Q: What chemical problem does this site on a bacterial DUF1499 domain-containing protein pose for a nanobody?

A: It spans a helix, strands and loops, mixing acidic side chains with small nonpolar patches. A binder has to satisfy the polar groups it takes away from water while fitting the surface between them. All the structures and binding outcomes discussed here are computed, not measured.

Q: The target sequence is: MNARTFTQLKRTFYGTFSVALALSLVACSGSRPAYLGSPQTALQLCPSSPNCVSSLDNEEESHKITPLPFQTAGTNSAKLSAAIERNPSAEIVVNTESYIYAEYTSDIMGYVDDVEFLIIPSQQRIDVRSASRLGHSDFGVNRQRIEQLRKQLSEN

The starting nanobody is: QVQLVESGGGLVQAGDSLRLSCAASGRTSDIRRMAWFRQAPGKEREFVAAISWLLGTTYYADSVRGRFTISKDNAKNTVNLRMNSLKSEDTAIYYCAARDPYRPGNAFKPGGYNYWGQGTQVTVSS

Folding the sequences together gives this model.
């Protein structure tokens, strides 16, 4: 083959195309940030990119979202984790009484959004941060996700 | 690593029931979700059902909802698919799949799973 990769194309090309597509989706998903994957006691502010929303009080308005409604004491983690798992794109990675971390995989391009929840009984609130792992614009997906969860928690 | 072995496939008549099983071995503590996919000749692999390991949440394709039931046995690291009211369009190779915590993915997509069994044939004759 004049091009050094083309002879592996043919019948394995169809299989190679499938594998290459899967690898491309993994590459677009990016690696989990190093600080995620273990329980946290605080959420980080959003970066400057518009693909992040957070309920932290000191967020700029473009990133700000209302905290999720606190449920009955002692039931928040269970109710929230059940609501999260209703979405087939969601996978809970960390699940404690005060902190939940879930990954959401976009149907478009396989992008991953990292979503953290901090349950604060003393303040009767659930703080949240929903951010795309890669890219710049999320077309409002991170905000829509949290609003959907808010709706589900109210209907419980 | 996780190894998956399916069993329970076979030839049945329309209206019959079958039960598929998938046994997981190896690093089974890494499993976060298990699923069944199926592939008919000339078609793409399609989602059938999944179950989360954490909460036992079940997911079904619309085409099988109400007819198929997925369940798990944590002690045996197995997932079962009870298939009732089988139809000729259910004819396919059924694959067991598992996902660990190191790969994000949607429950409905093959790309959301990193371990796959060899498949078991289900044939439904009219």
């Amino acid at each position: 083959m004049n091009a050094r990769t083309f002879t592996q194309l043919k019948r394995t090309f169809y299989g190679t195309f499938s594998v290459a597509l899967a690898l491309s989706l993994v590459a677009c998903s990016g690696s989990r940030p190093a600080y995620l994957g273990s329980p946290q006691t605080a959420l980080q502010l959003c970066p400057s990119s518009p693909n992040c929303v957070s309920s932290l009080d000191n967020e700029e308005e473009s990133h700000k979202i209302t905290p999720l409604p606190f449920q009955t004491a002692g039931t928040n983690s269970a109710k929230l984790s059940a609501a999260i798992e209703r979405n087939p794109s969601a996978e809970i990675v960390v699940n404690t009484e005060s902190y939940i971390y879930a990954e959401y995989t976009s149907d478009i391009m396989g992008y991953v959004d990292d979503v953290e929840f901090l349950i604060i009984p003393s303040q009767q609130r659930i703080d949240v941060r929903s951010a795309s792992r890669l890219g710049h614009s999320d077309f409002g997906v991170n905000r829509q996700r949290i609003e959907q969860l808010r709706k589900q928690l109210s209907e419980n | 690593q996780v190894q998956l072995v399916e069993s329970g496939g076979g030839l049945v008549q329309a209206g019959d029931s079958l039960r598929l099983s998938c046994a997981a071995s190896g690093r089974t503590s890494d499993i976060r979700r298990m699923a069944w996919f199926r592939q008919a000749p000339g078609k793409e692999r399609e989602f059938v059902a999944a179950i989360s390991w954490l909460l036992g949440t079940t997911y079904y394709a619309d085409s099988v909802r109400g007819r198929f039931t997925i369940s798990k046995d944590n002690a045996k690291n197995t997932v079962n698919l009870r298939m009732n009211s089988l139809k000729s369009e259910d004819t396919a190779i059924y694959y067991c799949a598992a996902r660990d915590p190191y790969r994000p993915g949607n429950a409905f997509k093959p790309g959301g799973y990193n371990y796959w069994g060899q498949g078991t044939q289900v044939t439904v004759s009219s």

Numbering runs sequentially along each chain, with no antibody scheme. Does L55R, in CDR2, weaken the interaction with the target?

A: Yes, it is predicted to weaken it greatly. The binder's Leu55 rests against Ser81 and Glu85 on the target helix. Arginine might seem a natural partner for glutamate, but it yields no reliable model of the complex, so this spot probably suits a compact, nonpolar group. The starting design remains the current lead.

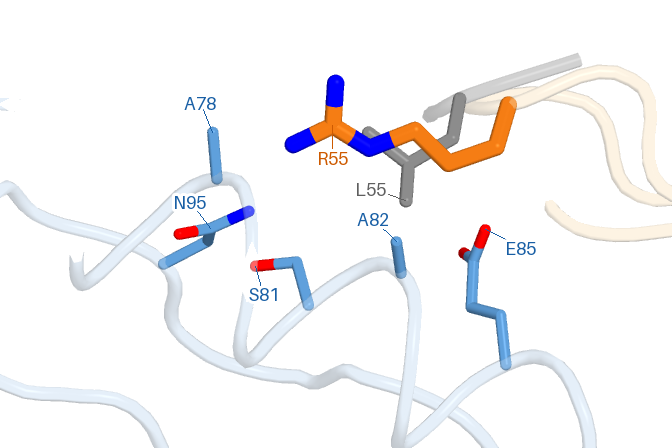
Close-up of L55R near target Ser81, Glu85 and Asn95, with the old side chain gray, the new one orange and target residues blue. Dashes in these pictures mark polar contacts in a single prediction; the discussion ignores those that don't recur across predictions.

Q: What does T57S in CDR2 do to predicted binding?

A: Decline, and a steep one. Thr57 both hydrogen-bonds to target Glu85 and packs against it. Serine keeps the hydroxyl, yet the binder no longer settles into a clear pose. The missing methyl may supply packing and hold the hydroxyl in position. Threonine stays.

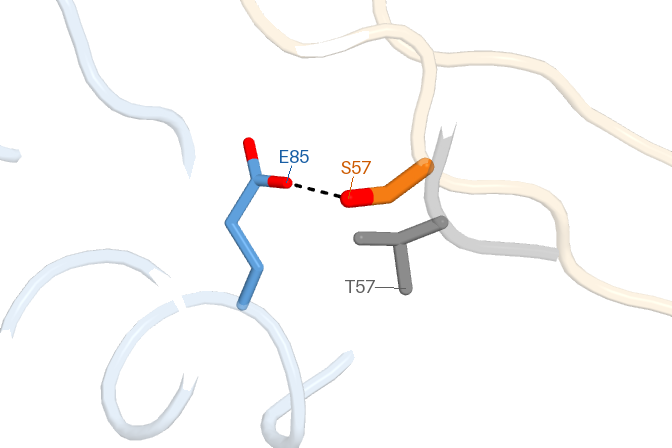
Close-up of T57S with target Glu85.

Q: Does F108G, in CDR3, weaken or strengthen the association?

A: It weakens the modelled association. Phe108 lies against Pro88 in a target loop, and with glycine the binder's placement becomes uncertain. Removing the side chain presumably sacrifices nonpolar contact and loosens CDR3. The current lead is unchanged.

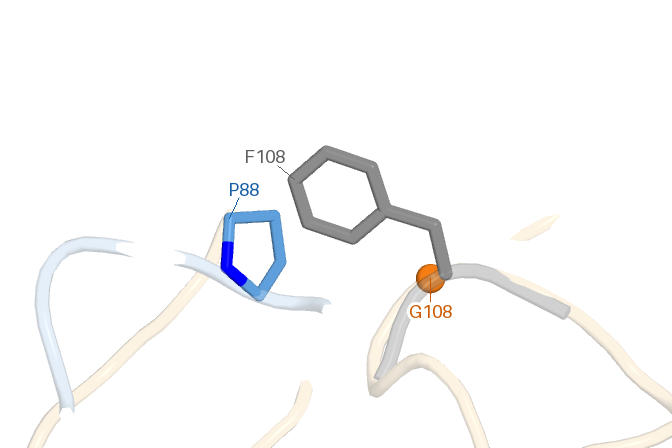
Close-up of F108G with target Pro88.

Q: Is Y59H, in CDR2, harmful or helpful?

A: Neither, by the prediction. Tyr59 hydrogen-bonds to the backbone of target Glu85 and packs against Pro88. Histidine does both and also touches target Arg86, so one polar ring apparently substitutes for another. With no clear gain, tyrosine is retained.

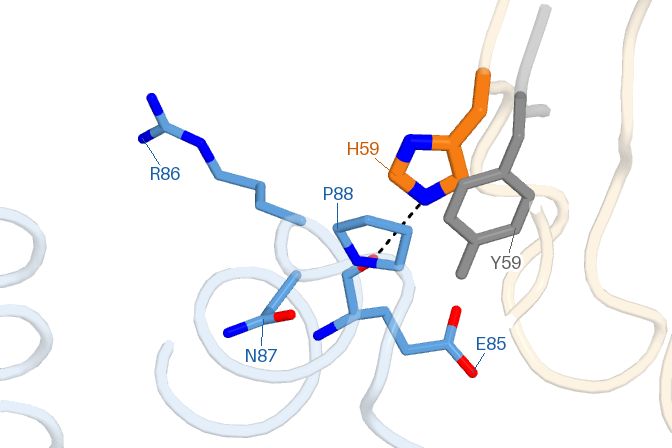
Close-up of Y59H with target Glu85, Arg86, Asn87 and Pro88.

Q: Does L54Y, in CDR2, weaken the interaction?

A: Yes, the predicted loss is large. Leu54 nestles against Ile92 and Asn95 on a target strand. Tyrosine gives no dependable binding pose, perhaps because its long, rigid ring cannot fit where leucine does. The mutation is dropped.

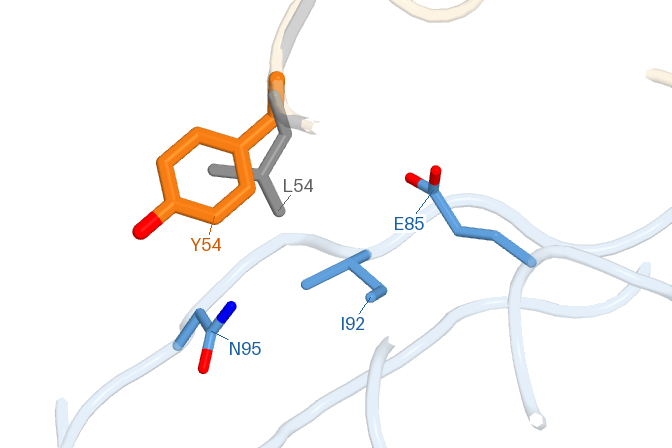
Close-up of L54Y with target Glu85, Ile92 and Asn95.

Q: What verdict describes the predicted effect of N106H in CDR3?

A: Improvement, by a wide margin. Asn106 touches target Ser89 and hydrogen-bonds to target Asp107. Histidine lacks that bond in this model but lies against Pro88, Ser89 and Asp107 together. Its ring seems to cover this target loop more fully while staying polar enough for the setting. This design becomes the current lead.

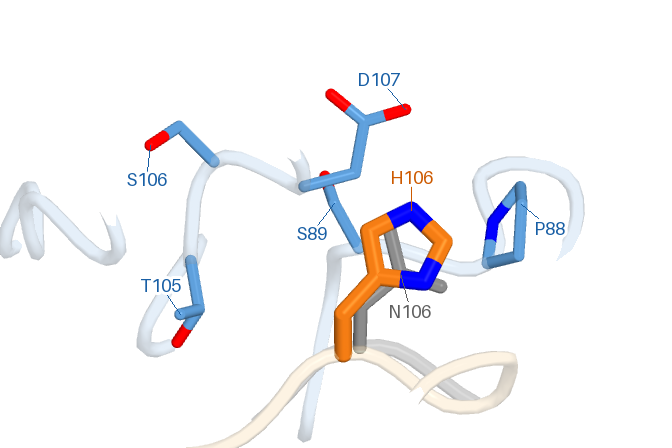
Close-up of N106H with target Pro88, Ser89, Thr105 and Asp107.

Q: Does P104E, in CDR3, weaken or strengthen the association?

A: It weakens it, according to the prediction. Pro104 packs against target Glu103 and Val112. Glutamate forms a salt bridge with target Arg133 and a hydrogen bond to the backbone of target Arg32, but sits near the like charge of Glu103.

Although the binder's His106 gains contact with target Thr105, it leaves Pro88, and the binder loses the backbone hydrogen bonds from Gly105 to target Thr105 and from Ala107 to target Pro88. Repulsion and the loss of proline's rigidity probably outweigh the new bonds. Proline stays.

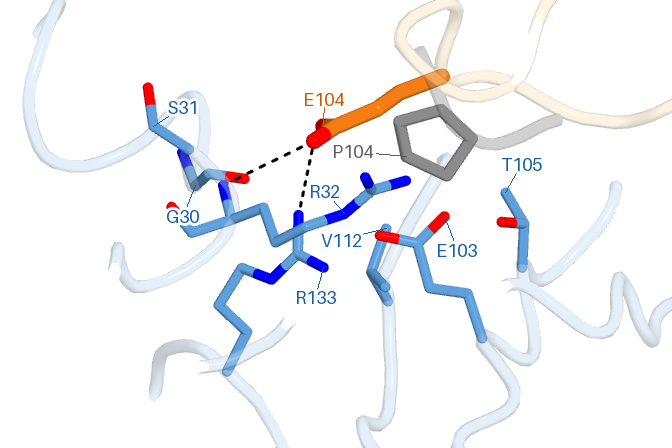
Close-up of P104E with target Arg32, Glu103, Thr105, Val112 and Arg133.

Q: Is F108L, in CDR3, harmful or helpful?

A: Helpful, the prediction suggests. Leucine keeps phenylalanine's contact with target Pro88, and the binder's His106 gains a hydrogen bond to target Asp107. Given the glycine result, this position seems to need a nonpolar side chain, with the smaller leucine perhaps letting the loop settle better. The current lead now carries N106H and F108L.

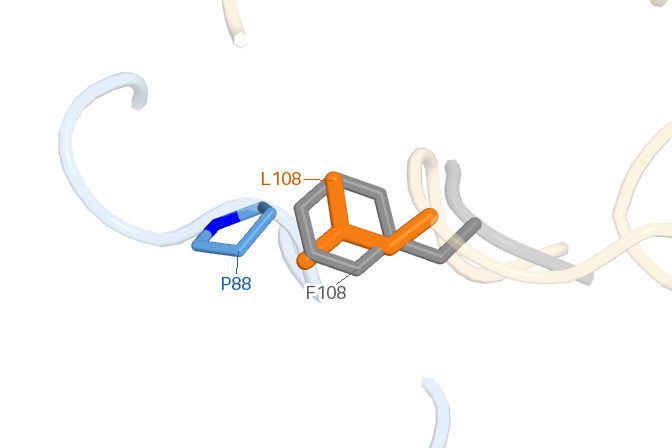
Close-up of F108L with target Pro88.

Q: Does L55Q, in CDR2, weaken the interaction?

A: Yes, predicted binding falls sharply. Glutamine keeps leucine's contact with target Glu85 but not with Ser81, and the neighboring binder residue Leu54 comes away from target Ile92. As with arginine, a polar end appears to be a poor substitute for leucine's branched hydrocarbon. Leucine is kept.

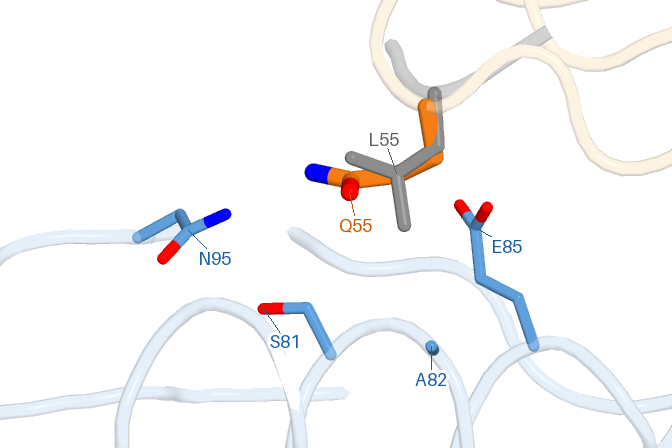
Close-up of L55Q with target Ser81, Ala82, Glu85 and Asn95.

Q: How does G105Q in CDR3 affect predicted binding?

A: Decline. The backbone of Gly105 hydrogen-bonds to target Thr105, which glutamine only grazes. The binder's Pro104 takes over that bond but leaves target Glu103 and Val112, while its His106 leaves Pro88. New hydrogen bonds from binder Arg33 to the backbone of target Pro88 and Ala90 evidently do not compensate. Glycine may allow a loop shape that a side chain disturbs, and it stays.

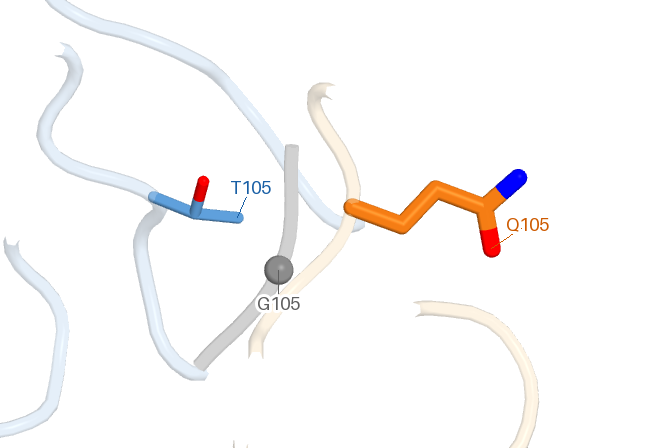
Close-up of G105Q with target Thr105.

Q: Does R99K, in CDR3, weaken or strengthen the association?

A: It strengthens the predicted association. Like arginine, lysine packs against Glu91 on a target strand and forms a salt bridge with it. The binder's His106 also gains contact with target Thr105. The slimmer cation may let CDR3 seat better, though such similar contacts say little about the cause. R99K joins the current lead.

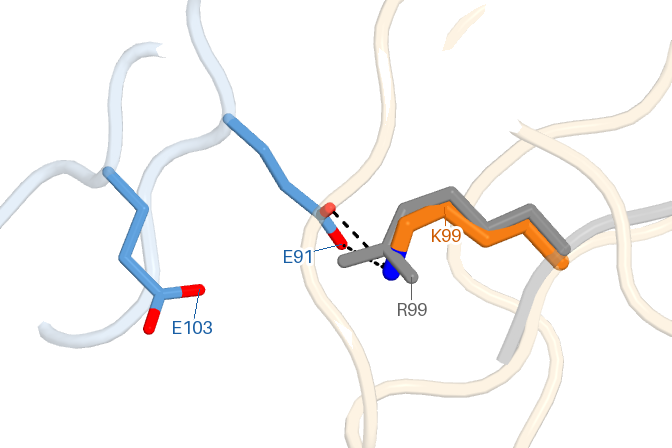
Close-up of R99K with target Glu91 and Glu103.

Q: Is L54P, in CDR2, harmful or helpful?

A: Harmful, going by the prediction. Leucine's contacts with target Ile92 and Asn95 vanish, proline makes no lasting ones, and binder His106 slips off target Thr105. Proline is probably too short and may also bend the backbone. Together with tyrosine, it suggests that shape matters here as well as nonpolar character. Leucine stays.

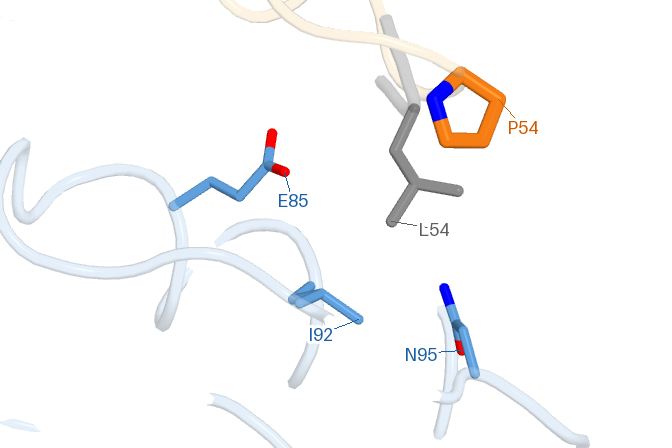
Close-up of L54P with target Glu85, Ile92 and Asn95.

Q: With Lys99 in the current lead, does G105Q in CDR3 weaken the interaction?

A: Yes, and this time the predicted drop is large. Glycine's backbone hydrogen bond to target Thr105 again gives way to a glancing contact. No other contacts change, so they do not explain the bigger penalty. Glycine is retained.

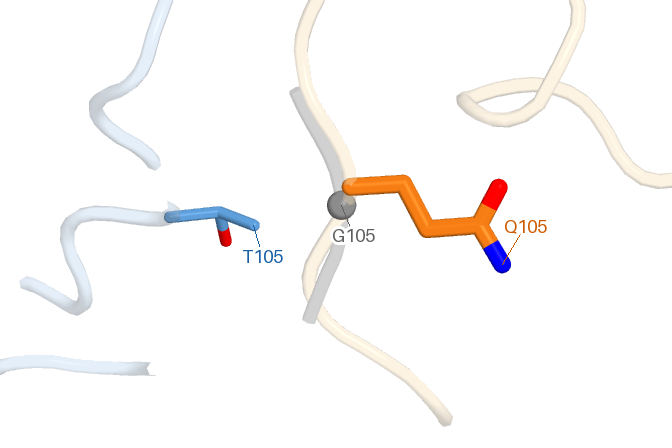
Close-up of G105Q with target Thr105.

Q: What is the prediction for R32G, in the binder's CDR1?

A: Decline. Both arginine and glycine merely brush target Glu91, but binder Pro104 loses contact with target Glu103, and binder His106 with target Thr105. The arginine may support CDR3 indirectly or offer useful positive charge near an acidic surface. The mutation is not adopted.

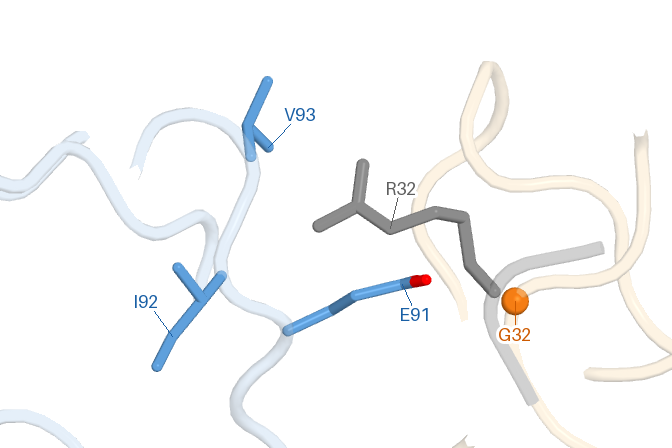
Close-up of binder mutation R32G with target Glu91, Ile92 and Val93.

Q: Does Y59K, in CDR2, weaken or strengthen the association?

A: It greatly weakens the computed association. Lysine preserves tyrosine's hydrogen bond to the target's Glu85 backbone and its contact with Pro88, and only the contact between binder His106 and target Thr105 disappears. That hardly accounts for so large a change. Since histidine is tolerated, a flat ring may fit better than a flexible, charged chain. Tyrosine stays.

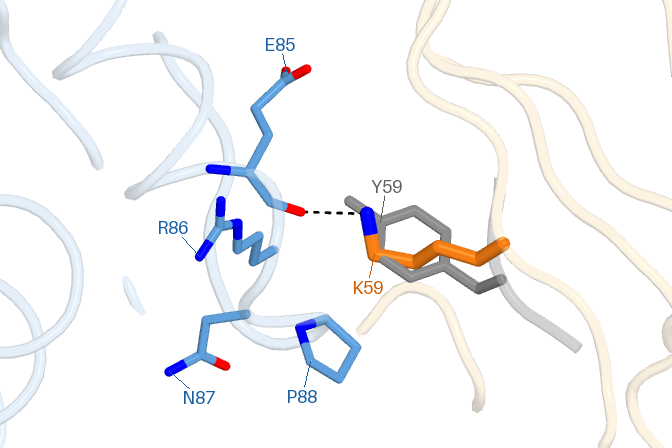
Close-up of Y59K with target Glu85, Arg86, Asn87 and Pro88.

Q: Is R103G, in CDR3, harmful or helpful?

A: Neither, as far as the prediction shows. The binder's Arg103 has only a faint contact with target Glu91, and glycine has faint ones with target Glu91 and Glu103. Binder Lys99 stops packing against Glu91 but keeps its salt bridge. The arginine side chain seems to contribute little, and the current lead is unchanged.

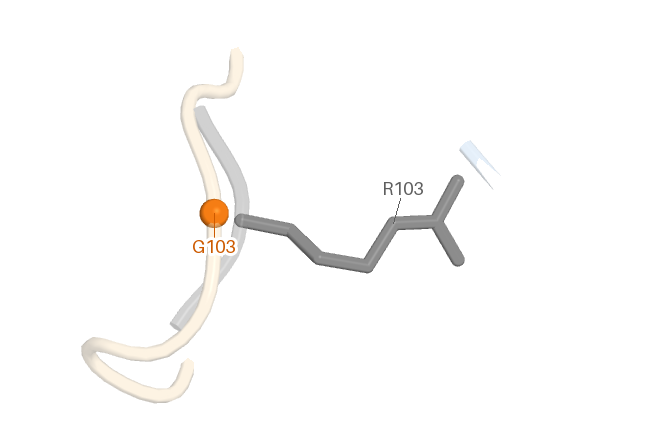
Close-up of R103G, with no target residue near enough to be drawn.

Q: Which design is best overall?

A: The one carrying N106H, F108L and R99K, all in CDR3. It is predicted to bind far better than the starting nanobody, with a confidently modelled interface.

Its sequence is: QVQLVESGGGLVQAGDSLRLSCAASGRTSDIRRMAWFRQAPGKEREFVAAISWLLGTTYYADSVRGRFTISKDNAKNTVNLRMNSLKSEDTAIYYCAAKDPYRPGHALKPGGYNYWGQGTQVTVSS

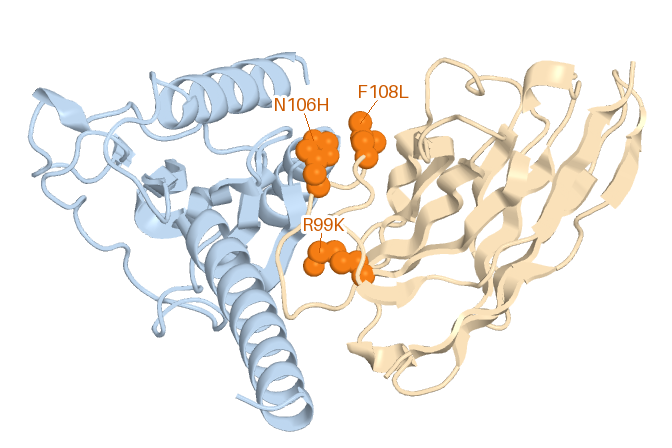
The whole final complex, with the target pale blue, the binder pale orange and the side chains that differ from the start as orange spheres.

Q: What does this target want from a binder?

A: In CDR2, the predictions favor leucines at 54 and 55, against the target's strand and helix. Target Glu85 takes hydrogen bonds from binder Ser52 and Thr57, and through its backbone from a polar ring at 59, either tyrosine or histidine.

In CDR3, they favor lysine at 99 to pair with target Glu91, proline at 104 against target Glu103 and Val112, and glycine at 105 for the backbone bond to target Thr105. Histidine at 106 and leucine at 108 join binder Ala107 around target Pro88, while that histidine and binder Lys109 meet target Asp107.

They argue against a bulky ring or proline at binder position 54, long polar side chains at 55, serine at 57, lysine at 59, an acid at 104, glutamine at 105, and glycine at 32 or 108. Even on this acidic surface, the modelled gains seem to come from closer fit rather than added charge.